# Reshaping a Two-Helix Face Against an Acyl Carrier Protein

The binder covers a surface on which acidic loops lie beside exposed hydrophobic side chains. The target is an acyl carrier protein from *Burkholderia*, a member of the family that carries growing acyl chains during fatty acid synthesis.

Target sequence: MVDLEKRVVEFIRKKSGFSVSFMVDEITENTDLDLDLNFDDCEVEELMREYSVEFNVDMSRFDIKKYYPEDDSSFFDLINPFKKKVIHRVPDLNVRMLIASAKAGRWLYD

The binder is a 69-residue minibinder that meets this surface with two helices.

Starting design: SRRRFYRNILFIILLRIFRRLGLNPYGEDDDDGPFSADRVRQLLRRLMRILMRRVMRIDDFIRRRFGLP

Co-folded model of the target and the binder:
């Protein structure tokens, strides 16, 4: 009996390396690939390609730019964190999404 | 890799600065105000990406200057 959730978590742990383990002692379904595991867009693209092969997941609808959009920040937006300029919310990319998509056999979060 | 090494160091520095400013990206608030955990996470993402671009430009310049590529 193979626990798919545990397999996905272990796969992500192997790909994350040791550099962020001081911030994340345990990878859970709520672990964010960007902020908790510190993956950049190139690393996520490679991870998702390997994940697709490992778990037989159709990733044709996955769009990296949804989670790593082009930076549109200006210097003035950065120095005034209280200015209510519309900051586009970037959706989280977390382990739960990979677990759910592995169960479905296709990427669910287009 | 050098990129991942630089990102990890920069992230630790930014987290320390954010904590000193009272900005906690890992707190769960039921308030979506300007200091909500979600708002802080979005600022942290944006700042990391801007600063990493600067760091990698400096790294590129040094490698070209000293013939490392």
């Amino acid at each position: 009996m193979v626990d798919l959730e545990k397999r996905v978590v272990e796969f992500i742990r192997k790909k994350s390396g040791f550099s962020v383990s001081f911030m994340v002692d345990e990878i859970t379904e709520n672990t964010d690939l960007d902020l908790d595991l510190n993956f950049d867009d190139c690393e996520v693209e490679e991870l998702m390609r390997e994940y697709s092969v490992e778990f037989n997941v159709d990733m044709s609808r996955f769009d990296i730019k949804k989670y790593y959009p082009e930076d549109d920040s200006s210097f003035f937006d950065l120095i005034n964190p209280f200015k209510k300029k519309v900051i586009h919310r970037v959706p989280d990319l977390n382990v739960r999404m990979l677990i759910a998509s592995a169960k479905a056999g296709r990427w669910l979060y287009d | 890799s050098r990129r991942r090494f630089y990102r990890n160091i920069l992230f630790i520095i930014l987290l320390r600065i954010f904590r000193r400013l009272g900005l906690n990206p890992y707190g769960e608030d039921d308030d979506d105000g300007p200091f909500s955990a979600d708002r802080v996470r979005q600022l942290l993402r944006r700042l990391m990406r801007i600063l990493m671009r600067r760091v990698m430009r400096i790294d590129d310049f040094i490698r070209r200057r000293f013939g490392l590529p």

In the starting model, helix 1 of the binder sets Arg3, Arg4 and Arg7 against the target's Asp40 and Glu43, while Phe11 and Ile12 pack on the target's Met23, Leu35 and Phe22. Helix 2 places Arg41, Arg45 and Arg49 near the target's Asp32, Asp34 and Asp92, and Leu47 on its Leu78. Structures and binding outcomes here are all computed, not measured in a laboratory. Each variant is compared with the parent sequence, the best design so far, which at first is the starting design.

## 1. Positions 3, 4 and 41

The first variant carries glutamine in place of Arg3, glutamate in place of Arg4 and tyrosine in place of Arg41. In the parent sequence, Arg3 forms a salt bridge with the target's Asp40, Arg4 does so with Glu43 and also hydrogen-bonds to Ser19 and nearby backbone, and Arg41 pairs with Asp92. Predicted call for the three together: reduces binding. The parent sequence stands. The model gives no reliable pose, so new contacts cannot be read. A likely reason is charge, since three positive side chains leave an acidic surface and one becomes negative.

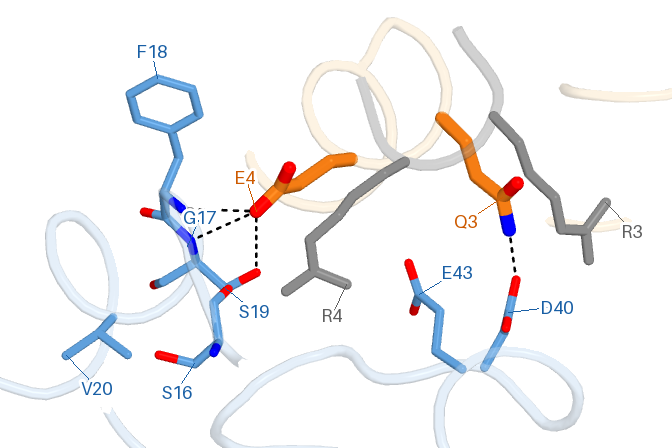
Glutamate in place of Arg4 and glutamine in place of Arg3, with old side chains gray, new ones orange and target residues, including Ser16, Ser19, Asp40 and Glu43, blue. Each close-up shows one of several predicted models, with close polar atoms joined by dashes; the text follows the consensus of the predictions, so the two can differ.

## 2. Positions 44 and 53

Here isoleucine stands in place of Leu44, which packs on the target's Leu35, and lysine in place of Arg53, which only grazes Asp71. Placed in the parent sequence, the pair unfavorably shifts predicted binding to the target, and neither mutation is kept. The complex is not modelled with confidence. Both changes are conservative, and the contacts do not explain the loss.

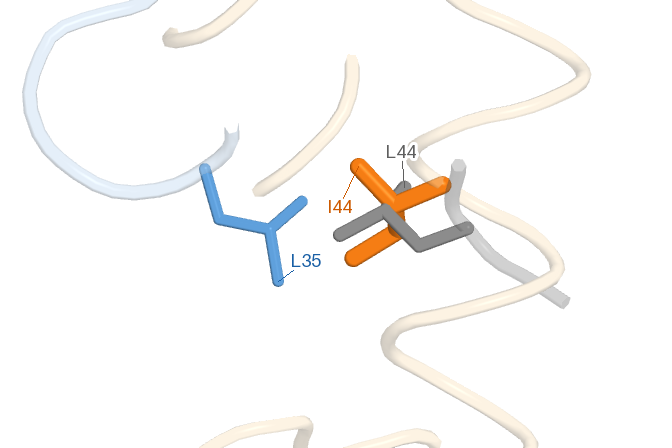
Isoleucine in place of Leu44, beside the target's Leu35.

## 3. Positions 15 and 38

This variant puts arginine in place of Leu15, which lightly brushes the target's Met23, and glutamate in place of Asp38, which packs on Arg89 and forms a salt bridge with it. The predicted outcome of the pair for engagement of the target is a loss, so the parent sequence is unchanged. No dependable pose emerges to show what the new side chains do. Glutamate keeps the negative charge of aspartate, and the old contacts alone do not account for the result.

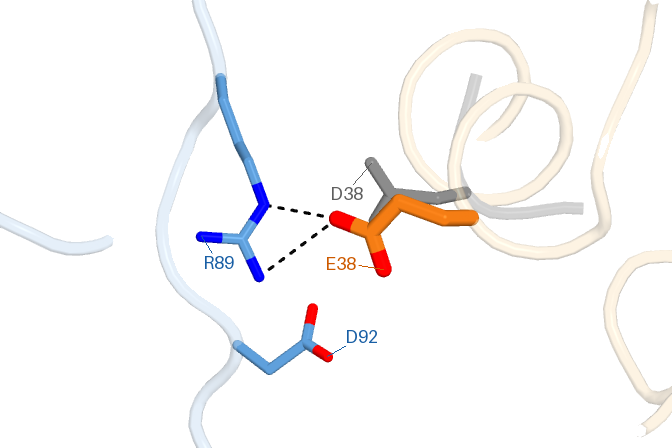
Glutamate in place of Asp38, near the target's Arg89 and Asp92.

## 4. Positions 26 and 46

Phenylalanine now takes the place of Tyr26, a loop residue in slight contact with the target's Leu35 and Asp36. Glutamate takes the place of Arg46, which hydrogen-bonds to Ser73 and packs on Ile87. With both in place, the binder is predicted to underperform the parent sequence, which is retained. The new contacts remain unknown because the modelled pose is uncertain. The charge reversal at position 46, close to the target's Asp71 and Asp72, may contribute.

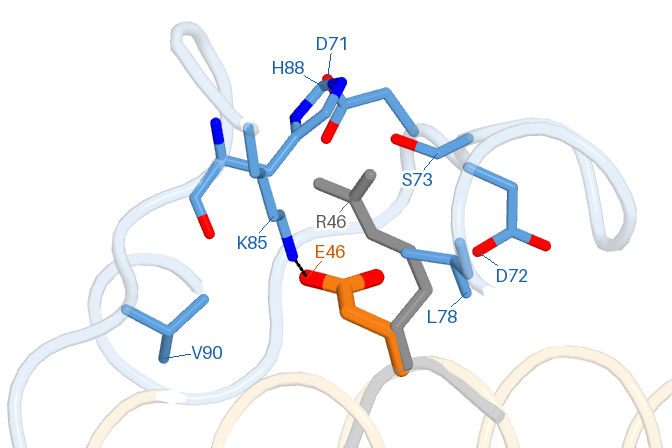
Glutamate in place of Arg46, among target residues including Asp71, Asp72, Ser73 and Lys85.

## 5. Positions 7 and 11

Two helix 1 residues change: tyrosine in place of Arg7 and arginine in place of Phe11. Arg7 forms a salt bridge with the target's Glu43 and hydrogen-bonds to Asn38, while Phe11 packs on Met23, Leu35 and Asn38. Computed against the parent sequence, the outcome is negative for binding, and the pair is dropped. The model does not settle on a pose. One plausible cause is that a charged side chain suits the hydrophobic Met23 and Leu35 poorly.

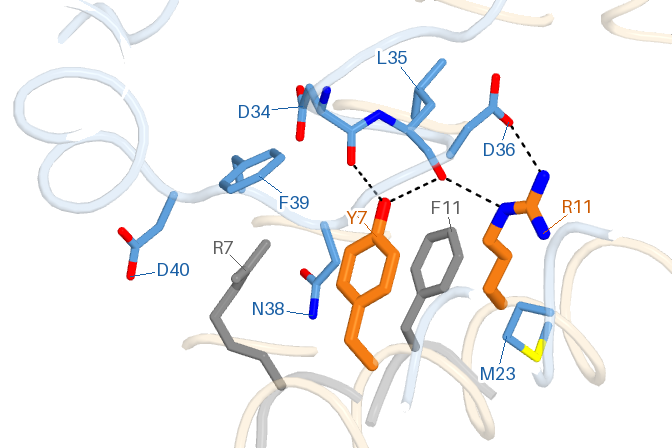
Tyrosine in place of Arg7 and arginine in place of Phe11, with the target's Met23, Leu35, Asn38 and Asp40.

## 6. Positions 7, 41 and 42

Tyrosine again replaces Arg7, now with asparagine in place of Arg41 and leucine in place of Gln42. Arg7 pairs with the target's Glu43 and Arg41 with Asp92; Gln42 packs on Arg89 and Val90 and hydrogen-bonds to the backbone of Val90. Our calculations indicate that this trio disfavors complex formation with the target, so the parent sequence carries on. Its placement on the target is too uncertain to interpret. Losing two positive charges that face acidic residues could explain the drop, though the effect of leucine at 42 cannot be separated.

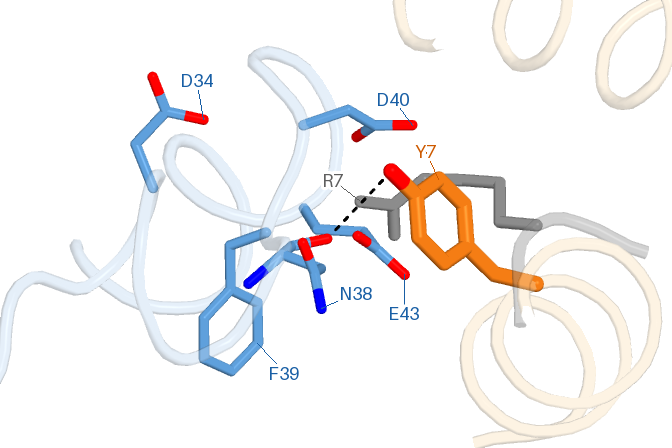
Tyrosine in place of Arg7, near the target's Asn38, Phe39, Asp40 and Glu43.

## 7. Positions 49 and 50

In helix 2, tyrosine goes in place of Arg49 and asparagine in place of Ile50. Arg49 forms a salt bridge with the target's Asp34, hydrogen-bonds to the backbone of Tyr67 and packs on Tyr68; Ile50 packs on Asp71. Predicted call: reduces binding, and the parent sequence is kept. No firm contacts can be assigned to the new residues. Tyrosine cannot replace the positive charge facing Asp34, which is a probable part of the cost.

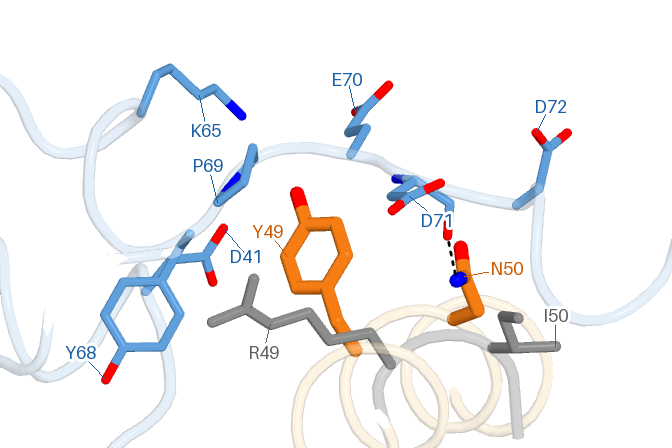
Tyrosine in place of Arg49 and asparagine in place of Ile50, near the target's Tyr68, Pro69 and Asp71.

## 8. Positions 35 and 39

Leucine replaces Phe35, a loop residue without a steady target contact, and asparagine replaces Arg39, which sits at the fringe of the target's Lys83 and Ile87. Placed in the parent sequence, these mutations shift predicted binding unfavorably and are not carried forward. The resulting pose is unreliable. With so little contact beforehand, the interface offers no clear explanation.

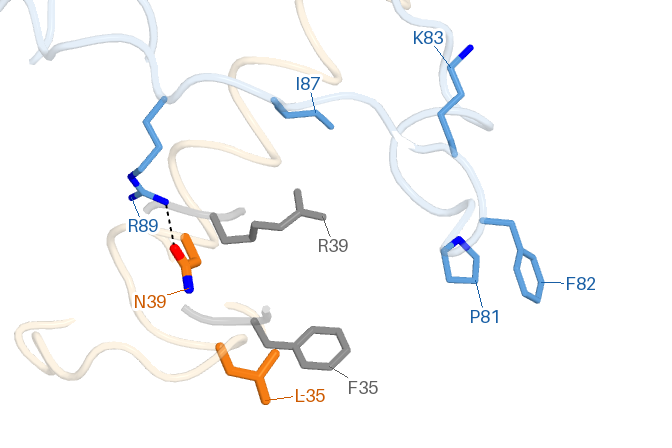
Asparagine in place of Arg39 and leucine in place of Phe35, near the target's Pro81, Lys83 and Ile87.

## 9. Positions 35, 39 and 53

Leucine replaces both Phe35 and Arg39, and tyrosine replaces Arg53. In the parent sequence Phe35 has no lasting contact, Arg39 lies loosely by the target's Lys83 and Ile87, and Arg53 just reaches Asp71. The predicted outcome for engagement of the target is a loss, leaving the parent sequence as it was. Again the modelled complex is not trustworthy, and these weak starting contacts leave the result unexplained.

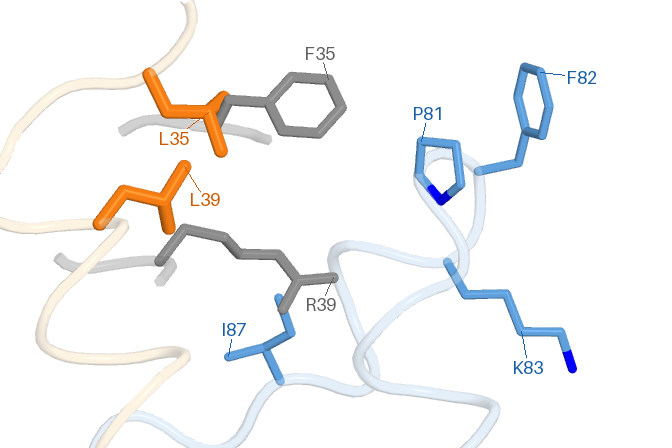
Leucine in place of Arg39 and of Phe35, near the target's Pro81, Phe82, Lys83 and Ile87.

## 10. Positions 45 and 50

Serine stands in place of Arg45, which forms salt bridges with the target's Asp32, Asp34 and Asp92, and valine in place of Ile50, which packs on Asp71. With these mutations, the binder is predicted to underperform the parent sequence, and neither is adopted. The model cannot place the variant securely. Serine is small and uncharged, so the loss of arginine's pairing with three aspartates is a reasonable suspect.

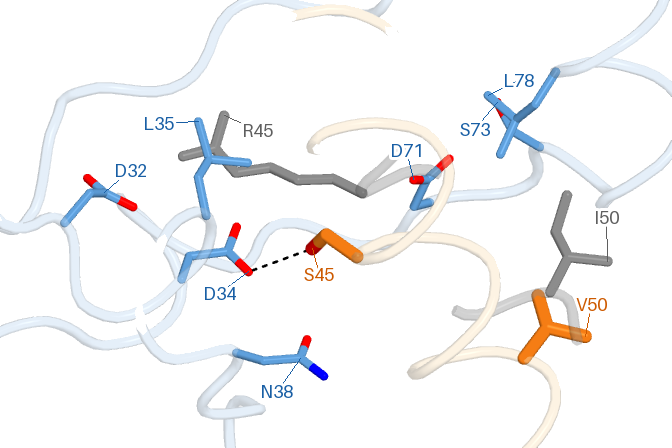
Serine in place of Arg45 and valine in place of Ile50, with the target's Asp32, Asp34, Leu35 and Asp71.

## 11. Positions 46 and 50

This variant has asparagine in place of Arg46, which hydrogen-bonds to the target's Ser73 and packs on Ile87, and methionine in place of Ile50, which packs on Asp71. Computed against the parent sequence, the pair comes out negative for binding, and the parent sequence remains in use. Contacts after the change are unresolved. Asparagine may be a poor fit because it supplies neither a positive charge nor a hydrophobic surface.

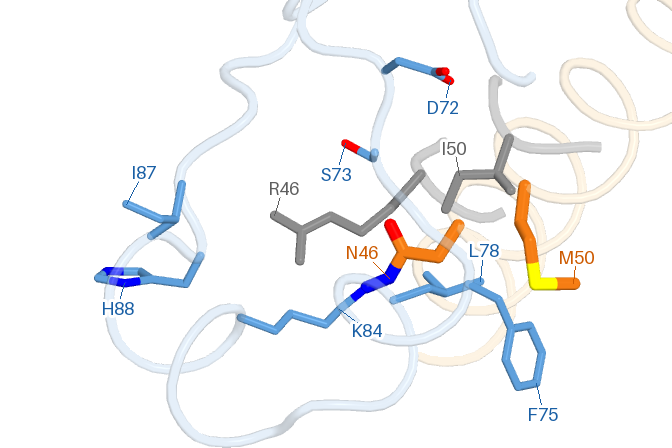
Asparagine in place of Arg46 and methionine in place of Ile50, near the target's Ser73, Phe75, Leu78 and Ile87.

## 12. Positions 45 and 53

Tryptophan replaces Arg45, with its salt bridges to the target's Asp32, Asp34 and Asp92, and tyrosine replaces Arg53, which barely meets Asp71. Our calculations indicate that the pair disfavors complex formation with the target, so both are set aside. There is no clear pose to examine. Tryptophan brings bulk but no positive charge to a position surrounded by aspartates, which may matter.

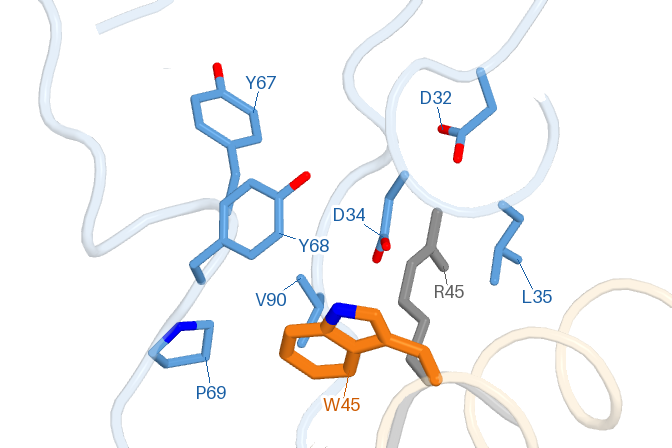
Tryptophan in place of Arg45, laid onto the earlier design's pose, with the target's Asp32, Asp34, Leu35 and Tyr68.

## 13. Positions 38 and 42

Glutamate again takes the place of Asp38, which pairs with the target's Arg89, this time with valine in place of Gln42, which packs on Arg89 and Val90 and hydrogen-bonds to the backbone of Val90. Predicted call: enhances binding, by a large margin. Both mutations enter the new parent sequence. The pose shifts. Glu38 packs on the target's Ile87 and Arg89, and Val42 on Asp71, Leu78 and Ile87. Elsewhere Arg3 gains a salt bridge with Glu43, while Arg45 loses its one with Asp32. Nonpolar valine probably suits Leu78 and Ile87 better than glutamine does, but the gain belongs to the pair.

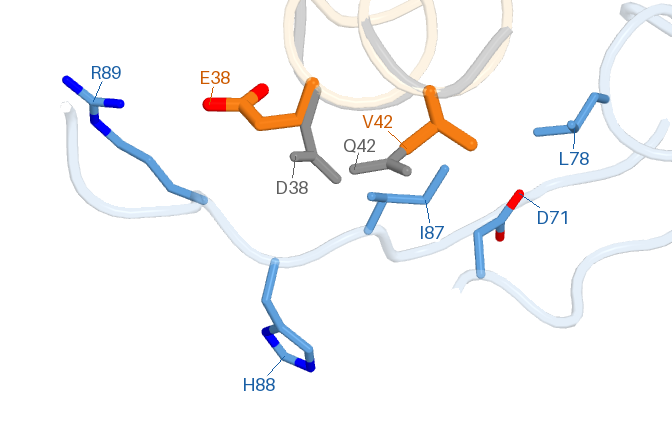
Valine in place of Gln42 and glutamate in place of Asp38, with the old binder laid onto the new pose, near the target's Leu78, Ile87 and Arg89.

## 14. Positions 15, 21 and 46

Arginine replaces Leu15 and Leu21, neither in steady contact with the target, and leucine replaces Arg46, which in the shifted pose forms a salt bridge with Asp71 and hydrogen-bonds to the backbone of Ser73. Placed in the parent sequence, the trio favorably shifts predicted binding to the target, and all three mutations are carried forward. Leu46 packs on the target's Phe75, Arg15 lightly touches Met23 and Leu35, and Arg21 makes no steady contact. Hydrophobic packing at 46 may outweigh the lost polar contacts, though no single mutation can be credited.

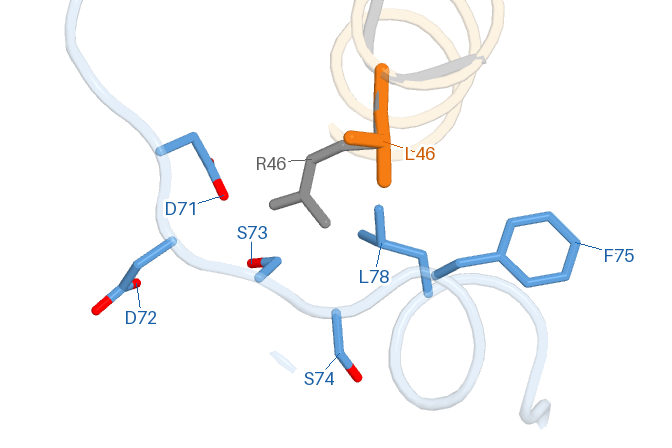
Leucine in place of Arg46, near the target's Asp71, Ser73, Phe75 and Leu78.

## 15. Positions 3 and 47

Lysine comes in place of Arg3, which now forms salt bridges with the target's Asp40 and Glu43, and phenylalanine in place of Leu47, which packs on Phe75. The predicted outcome for engagement of the target is a large loss, and the parent sequence holds. Lys3 makes no steady contact, Phe47 still packs on Phe75, and Glu38 no longer packs on Ile87. The missing salt bridges probably contribute: lysine keeps the charge but, in this model, not the pairing.

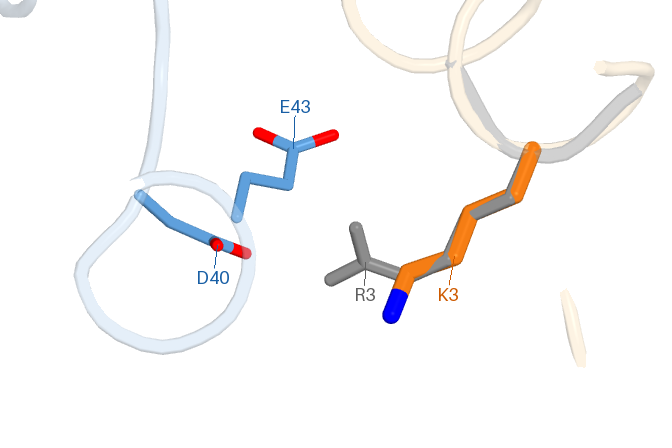
Lysine in place of Arg3, near the target's Asp40 and Glu43.

## 16. Positions 11 and 26

Glutamine replaces Phe11, which packs on the target's Met23, Leu35 and Asn38, and tryptophan replaces Tyr26, which packs on Leu35 and hydrogen-bonds to its backbone and to Asp36. With both in place, the binder is predicted to fall far below the parent sequence, so neither is kept. Gln11 still packs on Met23 and Asn38 but not Leu35. Trp26 keeps its packing and the Asp36 hydrogen bond but loses the one to Leu35's backbone; Arg15 gains one there. Replacing a hydrophobic side chain with a polar one at 11 is a likely contributor.

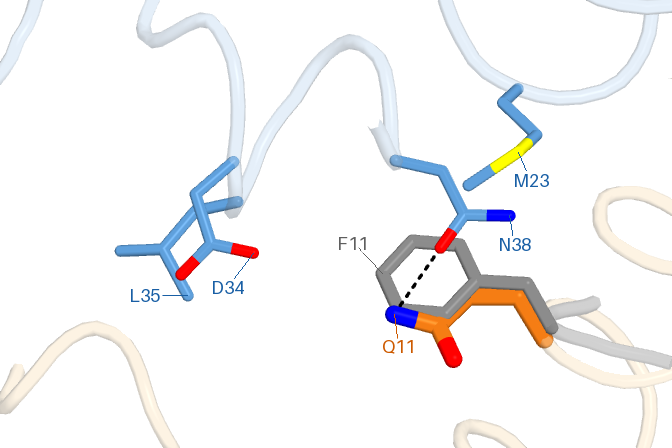
Glutamine in place of Phe11, near the target's Met23, Asp34, Leu35 and Asn38.

## The resulting design and what the target wants

The best design overall combines the starting sequence with Arg15, Arg21, Glu38, Val42 and Leu46. It is predicted to bind far better than the starting design, and its interface is modelled with confidence.

Final design: SRRRFYRNILFIILRRIFRRRGLNPYGEDDDDGPFSAERVRVLLRLLMRILMRRVMRIDDFIRRRFGLP

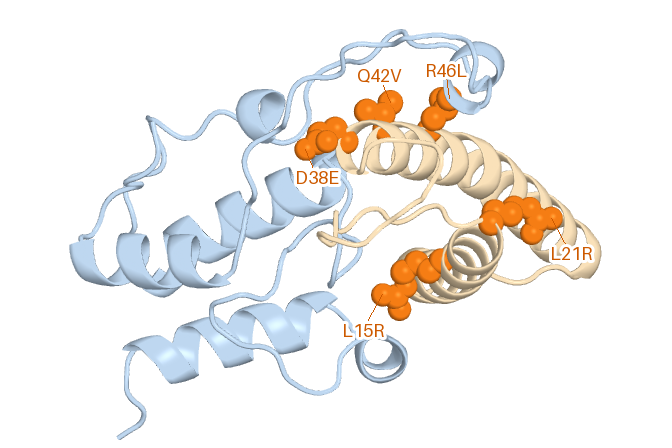
The whole final complex, with the target pale blue, the binder pale orange and the side chains that differ from the starting design shown as orange spheres.

The predictions favor a binder that matches this target's two characters. Toward the acidic residues Asp34, Asp40, Glu43 and Asp92, they favor arginine at positions 3, 4, 7, 41 and 45. Every replacement tried there accompanies a predicted loss, including lysine at 3, but always alongside other mutations. Arg49 also came out worse when replaced, although it is absent from the final contacts.

Toward Met23, Leu35, Phe75 and Leu78, the predictions favor hydrophobic side chains: phenylalanine at 11, valine at 42, and leucine at 46 and 47. Arginine and glutamine at 11 both accompany losses, as do glutamate and asparagine at 46. Leucine at 42 appeared only in a losing trio, so it remains unjudged. Tyr26 adds both packing and hydrogen bonds at Leu35 and Asp36, and is best left in place.

What to avoid, then, is removing positive charge beside the acidic loops or putting polar groups against the hydrophobic patch. Some lessons stay open: glutamate at 38 and arginine at 15 each appear in both losing and winning combinations, so their value seems to depend on their partners.